The target is an oxidoreductase molybdopterin binding domain-containing protein from Bacillales, and the sequence used here may be just one domain of it. Its site combines a strand available for backbone pairing, nearby hydrophobic side chains and an acidic loop.

Target sequence: MNDVILITGAVTYQINLDPTVWIFDDRKREMSQWFPGVEGWGMQLGPFLENAQPDPKATHVICHQSTGNKVTISMDQARSAILRFSRDGKPIRPDGPALLYLADGSNVDQPIGYLTRLEVICAEKPLDDPK

Starting minibinder, 86 residues: SNEIKRFSVVLVFEDPATGQDVVALTYTVLTSERMVERILERRIRFAVREQGLNPRYARARISSEGRDYAMSYDERTERVRLRELN

Predicted complex (target, then binder):
């Protein structure tokens, strides 16, 4: 399992997220402070995303998974997301190195795991939906 | 030093081929100077081996309690040493 998650895409700086050092980071918080009943340590994604200096026109983040799948979330969801990085006092495996929880709790039962890269994108025009 | 202190650490690789700097590590941490060296070693190794970045373009800003540190990196041994400045 790769222990680094990359922030890439429409950003000034690529960021390497390293959950393996977050146990030493004084910004870590218990997950239960955000989501009652969720055990482990978590880290807010927003400050790291801000350090990447996303393009002002950025609209979404594509969460790339080591399984080959992708999950797309909005920039607002990414800014408020919580990355759980510890389970049972240990690094998260095999679905780590972190699990992405949306702040509204809507994915608490199936957080986004297997993260390898968070790709910031700008939706340049609405070609996407036939709606 | 093995003394636990609050370190602010930023590690950046300049990448002149792409023109986009890579922030390989950013954190604020209560730890020892030796642990900071070990963490930097691990992050430089990842950046060089997995991302193809050039260790000669690695730059670090490391501070603790108002004091700055210089980082040296030995490419042969892949070891980091920190030296307190001033």
């Amino acid at each position: 399992m790769n222990d680094v998650i990359l922030i890439t895409g429409a950003v000034t700086y690529q960021i390497n997220l390293d959950p393996t050092v977050w146990i030493f980071d004084d910004r870590k918080r218990e997950m239960s402070q955000w989501f009652p009943g969720v055990e482990g340590w978590g880290m807010q994604l927003g400050p790291f995303l801000e350090n990447a200096q996303p393009d002002p026109k950025a609209t979404h983040v594509i969460c790339h998974q080591s399984t080959g799948n992708k999950v797309t979330i909005s920039m607002d969801q990414a800014r408020s997301a919580i990355l759980r990085f510890s389970r049972d006092g240990k690094p998260i495996r095999p679905d780590g190195p972190a699990l992405l929880y949306l702040a509204d709790g809507s994915n608490v039962d199936q957080p986004i795991g297997y993260l390898t890269r968070l790709e910031v994108i700008c939706a340049e025009k609405p070609l996407d939906d036939p709606k | 030093s093995n003394e636990i202190k609050r370190f602010s650490v930023v590690l950046v690789f300049e990448d002149p081929a792409t023109g986009q700097d890579v922030v390989a590590l950013t954190y604020t941490v209560l730890t020892s100077e030796r642990m900071v060296e070990r963490i930097l070693e691990r992050r430089i190794r990842f950046a060089v081996r997995e991302q193809g970045l050039n260790p000669r373009y690695a730059r670090a800003r490391i501070s603790s309690e108002g004091r700055d540190y210089a980082m040296s990196y030995d490419e042969r041994t892949e070891r980091v040493r920190l030296r307190e400045l001033n």

All structures here are predicted, and every binding outcome is computed from them rather than measured.

At the start, Asp21 and Val23 in the binder's second strand pair with the target backbone at Gln14 and Asn16. The binder's Arg6 forms a salt bridge with target Asp26, and its Arg43 forms another with target Asp18. Each variant is built on the best design so far, the incumbent, and its substitutions carry forward only if it takes over that role. Substituted residues always belong to the binder.

## Variant 1: position 21

Asp21 to Glu is likely, relative to the incumbent, to be highly detrimental to binding. The aspartate rests against target Tyr13 and shares a backbone hydrogen bond with Gln14. Glutamate keeps the charge and adds just one methylene, yet the binder can no longer be placed reliably, so no new contacts explain the loss.

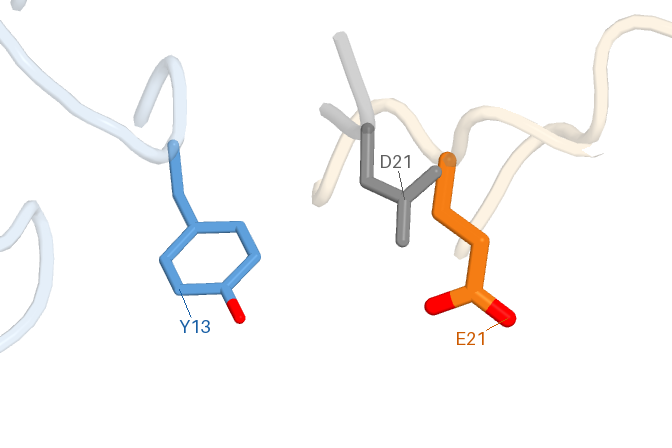
Asp21 to Glu beside target Tyr13, with the old side chain in gray, the new one in orange and the target in blue. Dashes in these pictures mark polar contacts in a single prediction; a bond that most other predictions lack is treated as absent in the text.

## Variant 2: positions 20 and 23

Taken together, Gln20 to Leu and Val23 to Tyr appear to disfavor binding in the prediction. In the second strand, Gln20 hydrogen-bonds to the backbone of target Val11, while Val23 sits against target Tyr13 and Ile15. Leucine's side chain cannot make that bond and tyrosine may be too bulky, but the modelled complex is uncertain and either could be responsible.

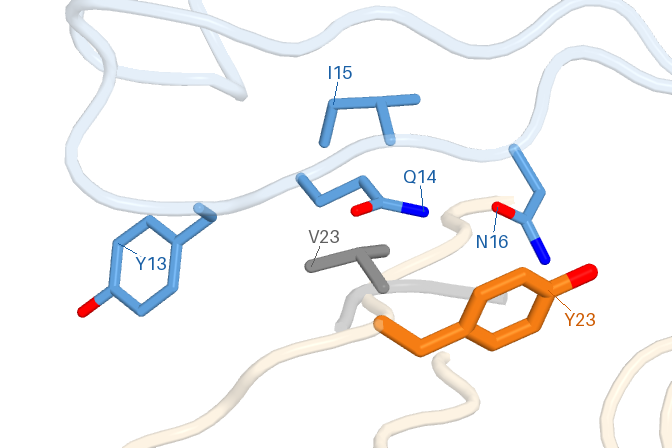
Val23 to Tyr, laid onto the earlier design's pose, with target Tyr13, Gln14, Ile15 and Asn16.

## Variant 3: positions 20 and 23

For Gln20 to Arg with Val23 to Ile, the computed verdict is detrimental. Arginine lengthens and charges the side chain that bonded to target Val11, and isoleucine adds a carbon beside target Tyr13 and Ile15. No dependable binding arrangement emerges to separate their effects.

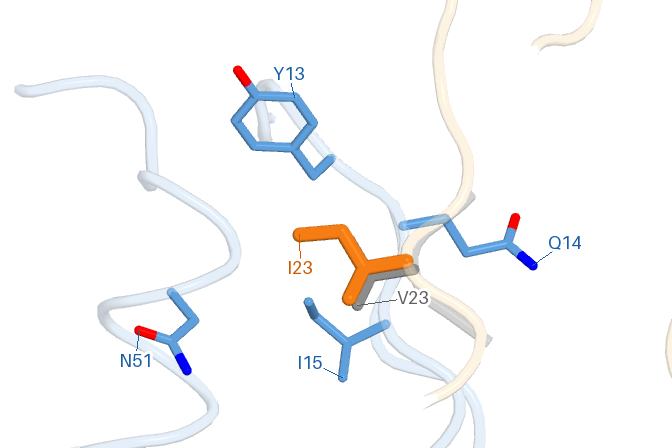
Val23 to Ile with target Tyr13, Gln14, Ile15 and Asn51.

## Variant 4: positions 21 and 23

Predicted binding under Asp21 to Arg and Val23 to Ile is greatly improved, and this variant becomes the incumbent. Both positions keep their backbone bonds and earlier packing, while Arg21 now also reaches target Thr12 and Ile23 reaches target Asn51. The longer side chains plausibly cover more surface without disturbing the strand pairing.

Elsewhere, binder Glu14 gains packing and a hydrogen bond with target Tyr13, and binder Thr26 gains a backbone hydrogen bond to target Arg27. The binder's Gln20 and Ile39 lose their contacts with target Val11 and Val21, respectively. Since variant 3 also had Ile23, isoleucine does not guarantee a gain, and the credit stays with the pair.

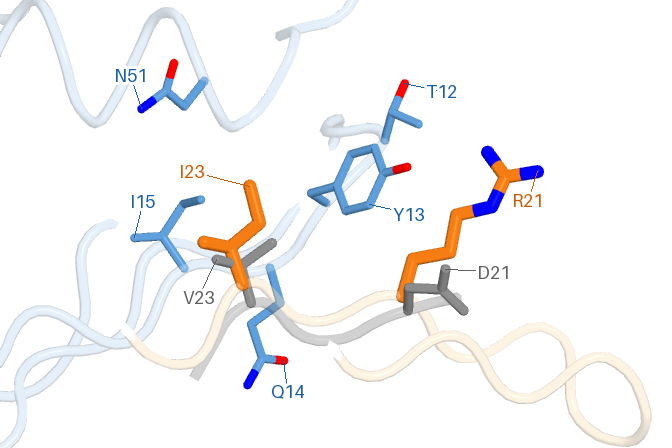
Asp21 to Arg and Val23 to Ile with target Thr12, Tyr13, Gln14, Ile15 and Asn51.

## Variant 5: positions 24 and 27

Ala24 to Tyr with Tyr27 to Glu is predicted to be very unfavorable for binding. Along the second strand, Ala24 grazes target Asn16, and Tyr27 lies against target Val21 and Asp25. The variant has no trustworthy placement. Glutamate may suit those hydrophobic and acidic neighbors poorly, or the new ring at 24 may crowd the interface.

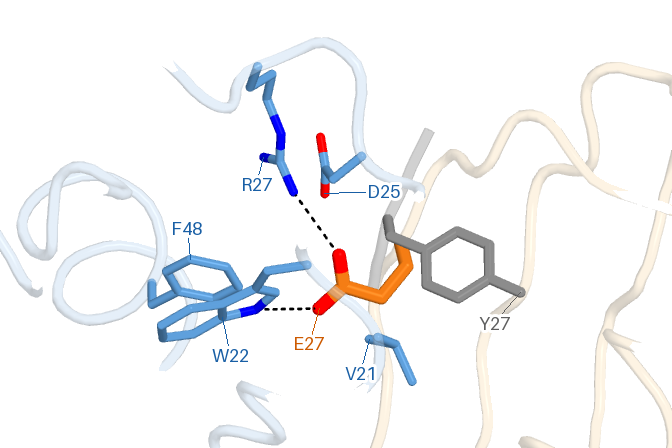
Tyr27 to Glu with target Val21, Trp22, Asp25, Arg27 and Phe48.

## Variant 6: position 23

With Ile23 to Arg, the binder's predicted affinity falls sharply. Isoleucine nestles among target Tyr13, Ile15 and Asn51 while its backbone pairs with the target strand. A long, charged side chain probably fits badly in this largely nonpolar spot, although the new complex is too uncertain to show how.

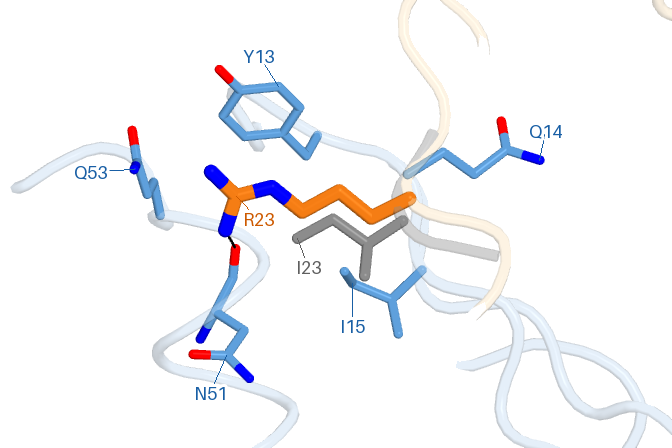
Ile23 to Arg with target Tyr13, Gln14, Ile15, Asn51 and Gln53.

## Variant 7: position 26

Thr26 to Ser is expected to be neutral for binding relative to the incumbent, which stays. In this second-strand position, the backbone hydrogen bond to target Arg27 gives way to glancing contacts with Arg27, Phe48 and Asn51. Binder Tyr27 also loses its packing against target Asp25. Neither lost contact seems essential.

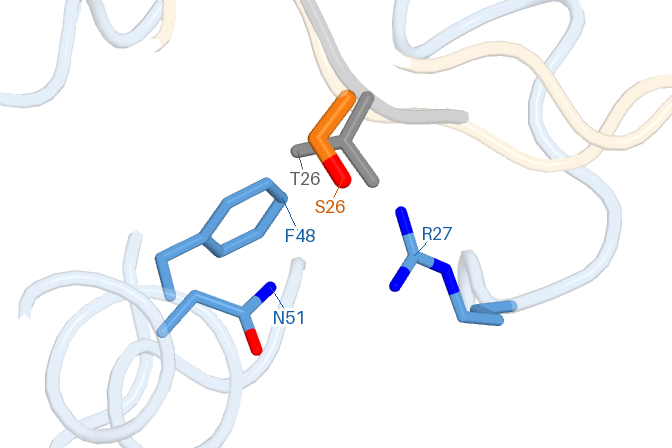
Thr26 to Ser with target Arg27, Phe48 and Asn51.

## Variant 8: position 24

Taken on its own, Ala24 to Ser appears to weaken predicted binding. Alanine only brushes target Asn16, whereas serine hydrogen-bonds to it, so the contacts alone do not explain the decline. One possibility is that the bond fails to repay the cost of stripping water from the hydroxyl.

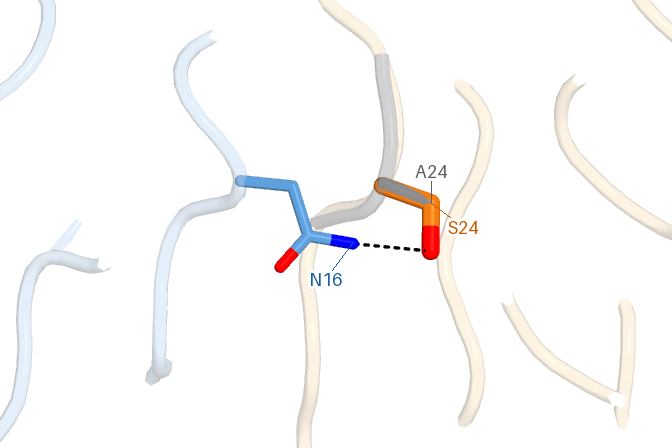
Ala24 to Ser with target Asn16.

## Variant 9: positions 22 and 25

The computed verdict on Val22 to Leu with Leu25 to Trp is strongly detrimental. Val22 leans on target Gln14, and Leu25 just reaches target Val21. Both substitutions add bulk to the pairing strand, and the first removes a beta-branched residue of the kind strands favor. Either might disturb the pairing, but the variant's contacts cannot be assigned with confidence.

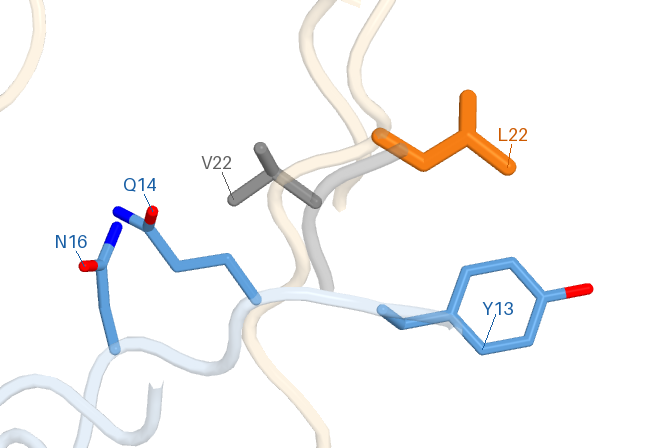
Val22 to Leu with target Tyr13, Gln14 and Asn16.

## Variant 10: position 6

Modelled binding under Arg6 to Gly is impaired. The arginine reaches from a binder loop to form a salt bridge with target Asp26, while glycine makes no consistent contact. Losing the charge pair is the simplest explanation, though a looser loop could contribute.

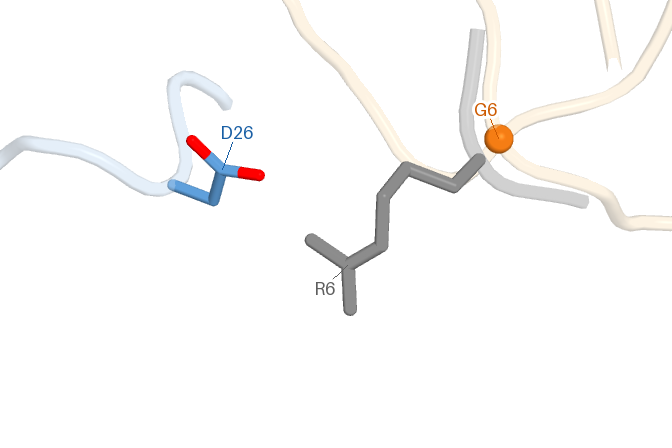
Arg6 to Gly with target Asp26.

## Variant 11: position 21

Arg21 to Phe is predicted to be highly unfavorable for binding. Arginine lies along target Thr12 and Tyr13, and with phenylalanine no convincing complex is found. A rigid ring may be unable to follow that surface. Flexible glutamate also fared badly in variant 1, so charge may matter as well as shape.

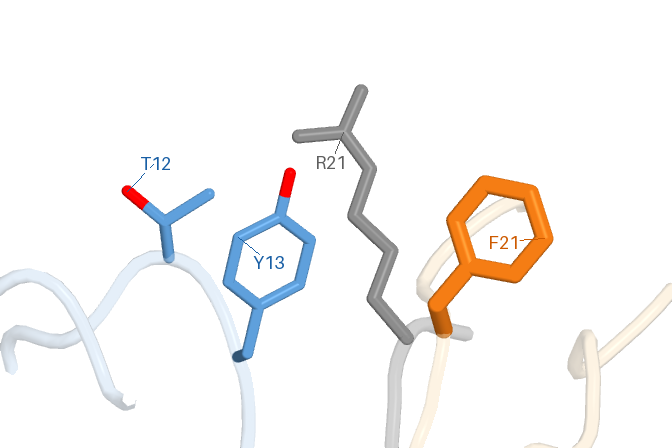
Arg21 to Phe with target Thr12 and Tyr13.

## Variant 12: positions 6 and 21

With Arg6 to Tyr and Arg21 to Met, computed affinity falls steeply. Tyr6 touches target Asp26 but cannot form the salt bridge. Met21 keeps the contacts with target Tyr13 and Gln14 but misses Thr12. The binder's Glu14 also lets go of target Tyr13, and its Ile23 of target Asn51, although its Ile39 regains target Val21. Two positive charges vanish together against an acidic target, so neither substitution can take all the blame.

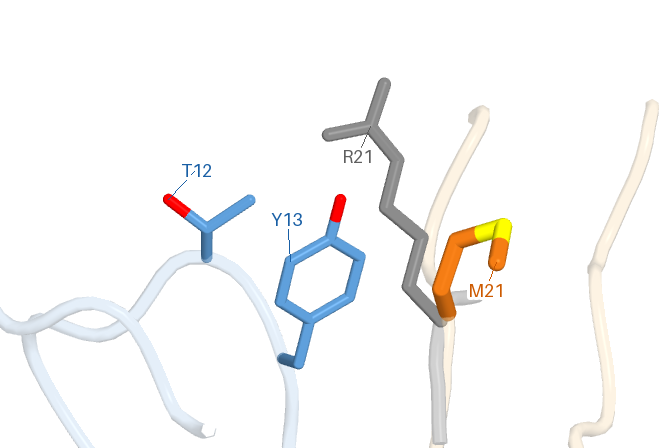
Arg21 to Met with target Thr12 and Tyr13.

## Variant 13: positions 12 and 46

Val12 to Trp with Phe46 to Val is expected to be very detrimental to binding relative to the incumbent. Val12, in the first strand, sits against target Tyr13, which the larger tryptophan hardly touches. Phe46, in the first helix, covers target Asn2 and Val4, whereas valine only skims Met1. Packing thins in both places, and either loss may matter.

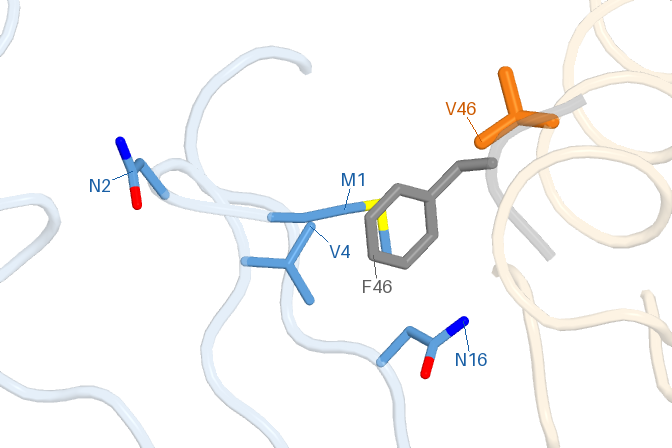
Phe46 to Val with target Met1, Asn2, Val4 and Asn16.

## Variant 14: position 23

On its own, Ile23 to Tyr appears to disfavor binding strongly in the prediction. Isoleucine's fit against target Tyr13, Ile15 and Asn51 gives way to an unresolved interface. Together with the arginine result, this suggests room for a compact side chain and little more.

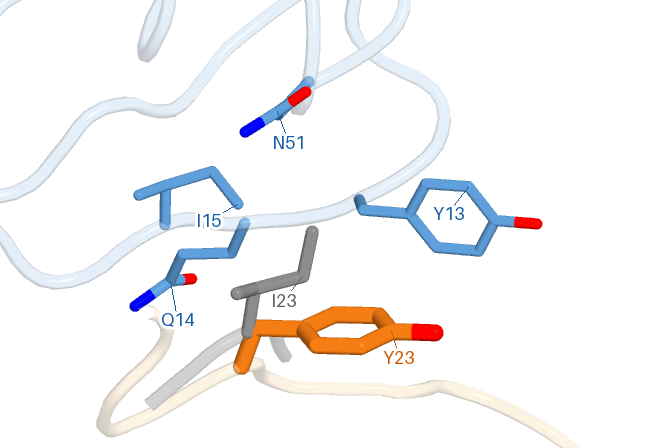
Ile23 to Tyr with target Tyr13, Gln14, Ile15 and Asn51.

## Variant 15: positions 26 and 27

For Thr26 to Val with Tyr27 to Leu, the computed verdict is beneficial, and both enter the incumbent. Position 26 trades its backbone hydrogen bond to target Arg27 for packing against Phe48, while Leu27 keeps tyrosine's contacts with target Val21 and Asp25. A methyl in place of threonine's hydroxyl plausibly suits the aromatic neighbor, but leucine's share of the gain is unknown.

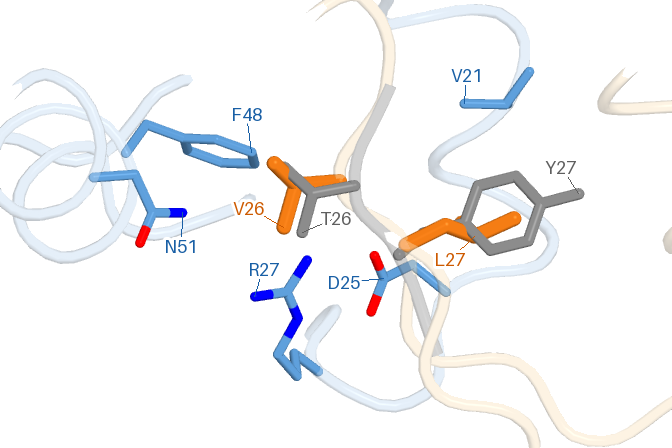
Thr26 to Val and Tyr27 to Leu with target Val21, Asp25, Arg27, Phe48 and Asn51.

## Variant 16: position 46

Predicted binding under Phe46 to Met is preserved, and the incumbent stays. The ring's packing against target Val4 becomes light contact with Val4 and Asp18, and binder Arg43 stops packing against that aspartate. This helix position apparently tolerates another sizeable hydrophobic residue.

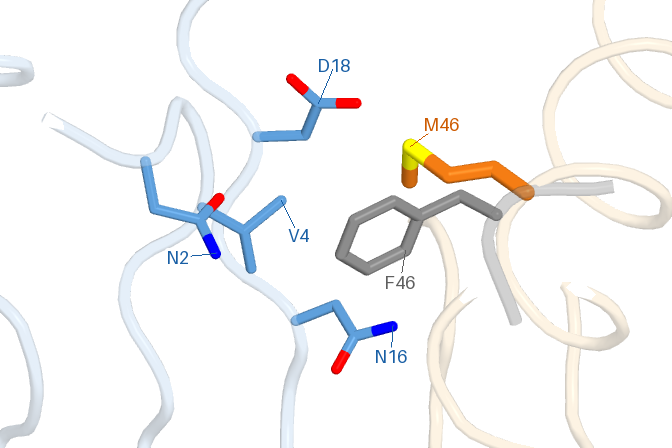
Phe46 to Met with target Asn2, Val4, Asn16 and Asp18.

## Variant 17: positions 28 and 29

Thr28 to Lys with Val29 to Met is computed to be neutral for binding, and neither is kept. Late in the second strand, Lys28 retains the backbone hydrogen bonds to target Asp25 and Asp26, while its packing shifts from Asp26 to Arg27. Met29 meets target Phe24 as valine did. Bonding through the backbone may explain the tolerance at 28.

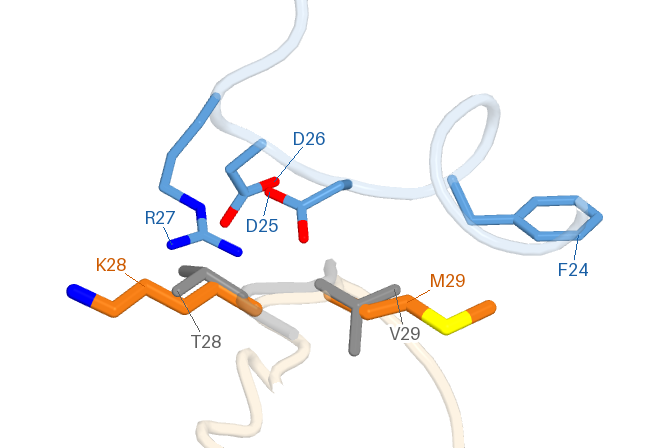
Thr28 to Lys and Val29 to Met with target Phe24, Asp25, Asp26 and Arg27.

## Variant 18: position 29

With Val29 to Gly, predicted affinity rises, giving a new incumbent. Valine rested on target Phe24, while glycine only grazes Phe24 and Asp26. The gains lie elsewhere: the binder's Leu30, Val22 and Ile39 pick up packing against target Phe24, Gln14 and Val21, respectively. Removing the side chain, or freeing the backbone, may let the surrounding interface settle closer.

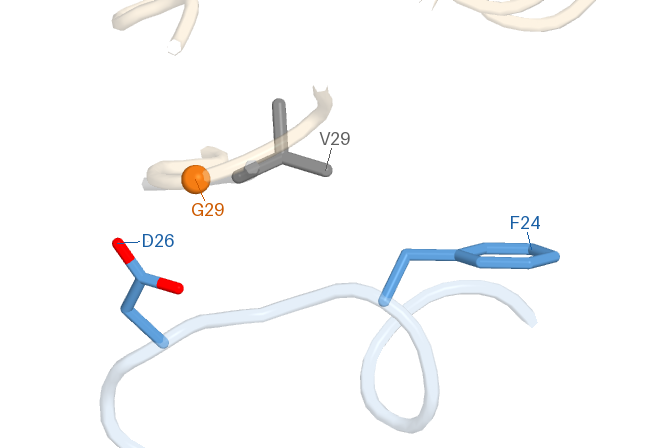
Val29 to Gly with target Phe24 and Asp26.

## Variant 19: positions 14 and 30

Glu14 to Lys with Leu30 to Val is expected to be neutral for binding, leaving the incumbent in place. In the first strand, lysine keeps glutamate's packing and hydrogen bond with target Tyr13, suggesting that the sign of the charge matters little to that contact. In the second, the shorter Val30 scarcely reaches target Phe24. Opposing effects could be cancelling.

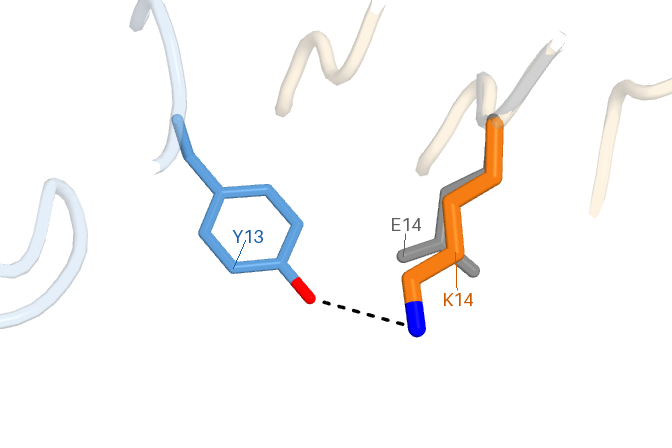
Glu14 to Lys with target Tyr13.

## What the target wants from a binder

The best design is variant 18, predicted to bind far better than the start. It carries Asp21 to Arg, Val23 to Ile, Thr26 to Val, Tyr27 to Leu and Val29 to Gly.

Final sequence: SNEIKRFSVVLVFEDPATGQRVIALVLTGLTSERMVERILERRIRFAVREQGLNPRYARARISSEGRDYAMSYDERTERVRLRELN

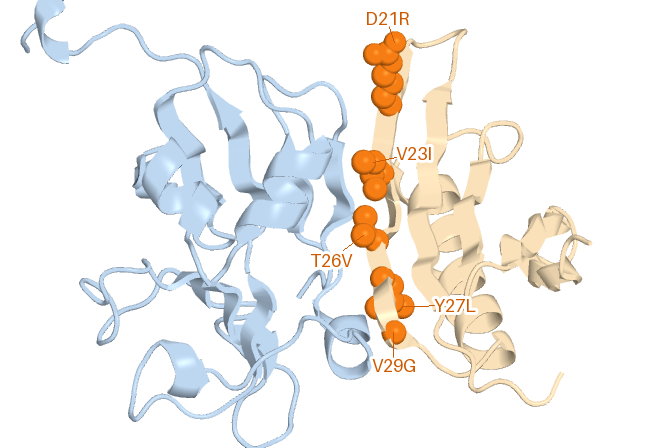
The whole final complex, with the target in pale blue, the binder in pale orange and side chains that differ from the start as orange spheres.

The predictions favor a binder strand whose backbone bonds to target Gln14 and Asn16 through positions 21 and 23, and to target Asp25 and Asp26 through position 28. The preferred side chains are arginine at 21, along target Thr12 and Tyr13, and compact, hydrophobic isoleucine at 23. Further on, they favor aliphatic residues at 26 and 27, facing target Phe48 and Val21, and glycine at 29, with binder Leu30 covering target Phe24. Around the strand, the favored design keeps arginines at 6 and 43 opposite target Asp26 and Asp18, and a sizeable hydrophobic residue at 46.

The predictions argue against glutamate or phenylalanine at 21, arginine or tyrosine at 23, serine at 24 and glycine at 6. Extra bulk at 12, 22, 24 or 25, replacing the glutamine at 20, an acid at 27 and valine at 46 also look risky, though each was tried only alongside another substitution.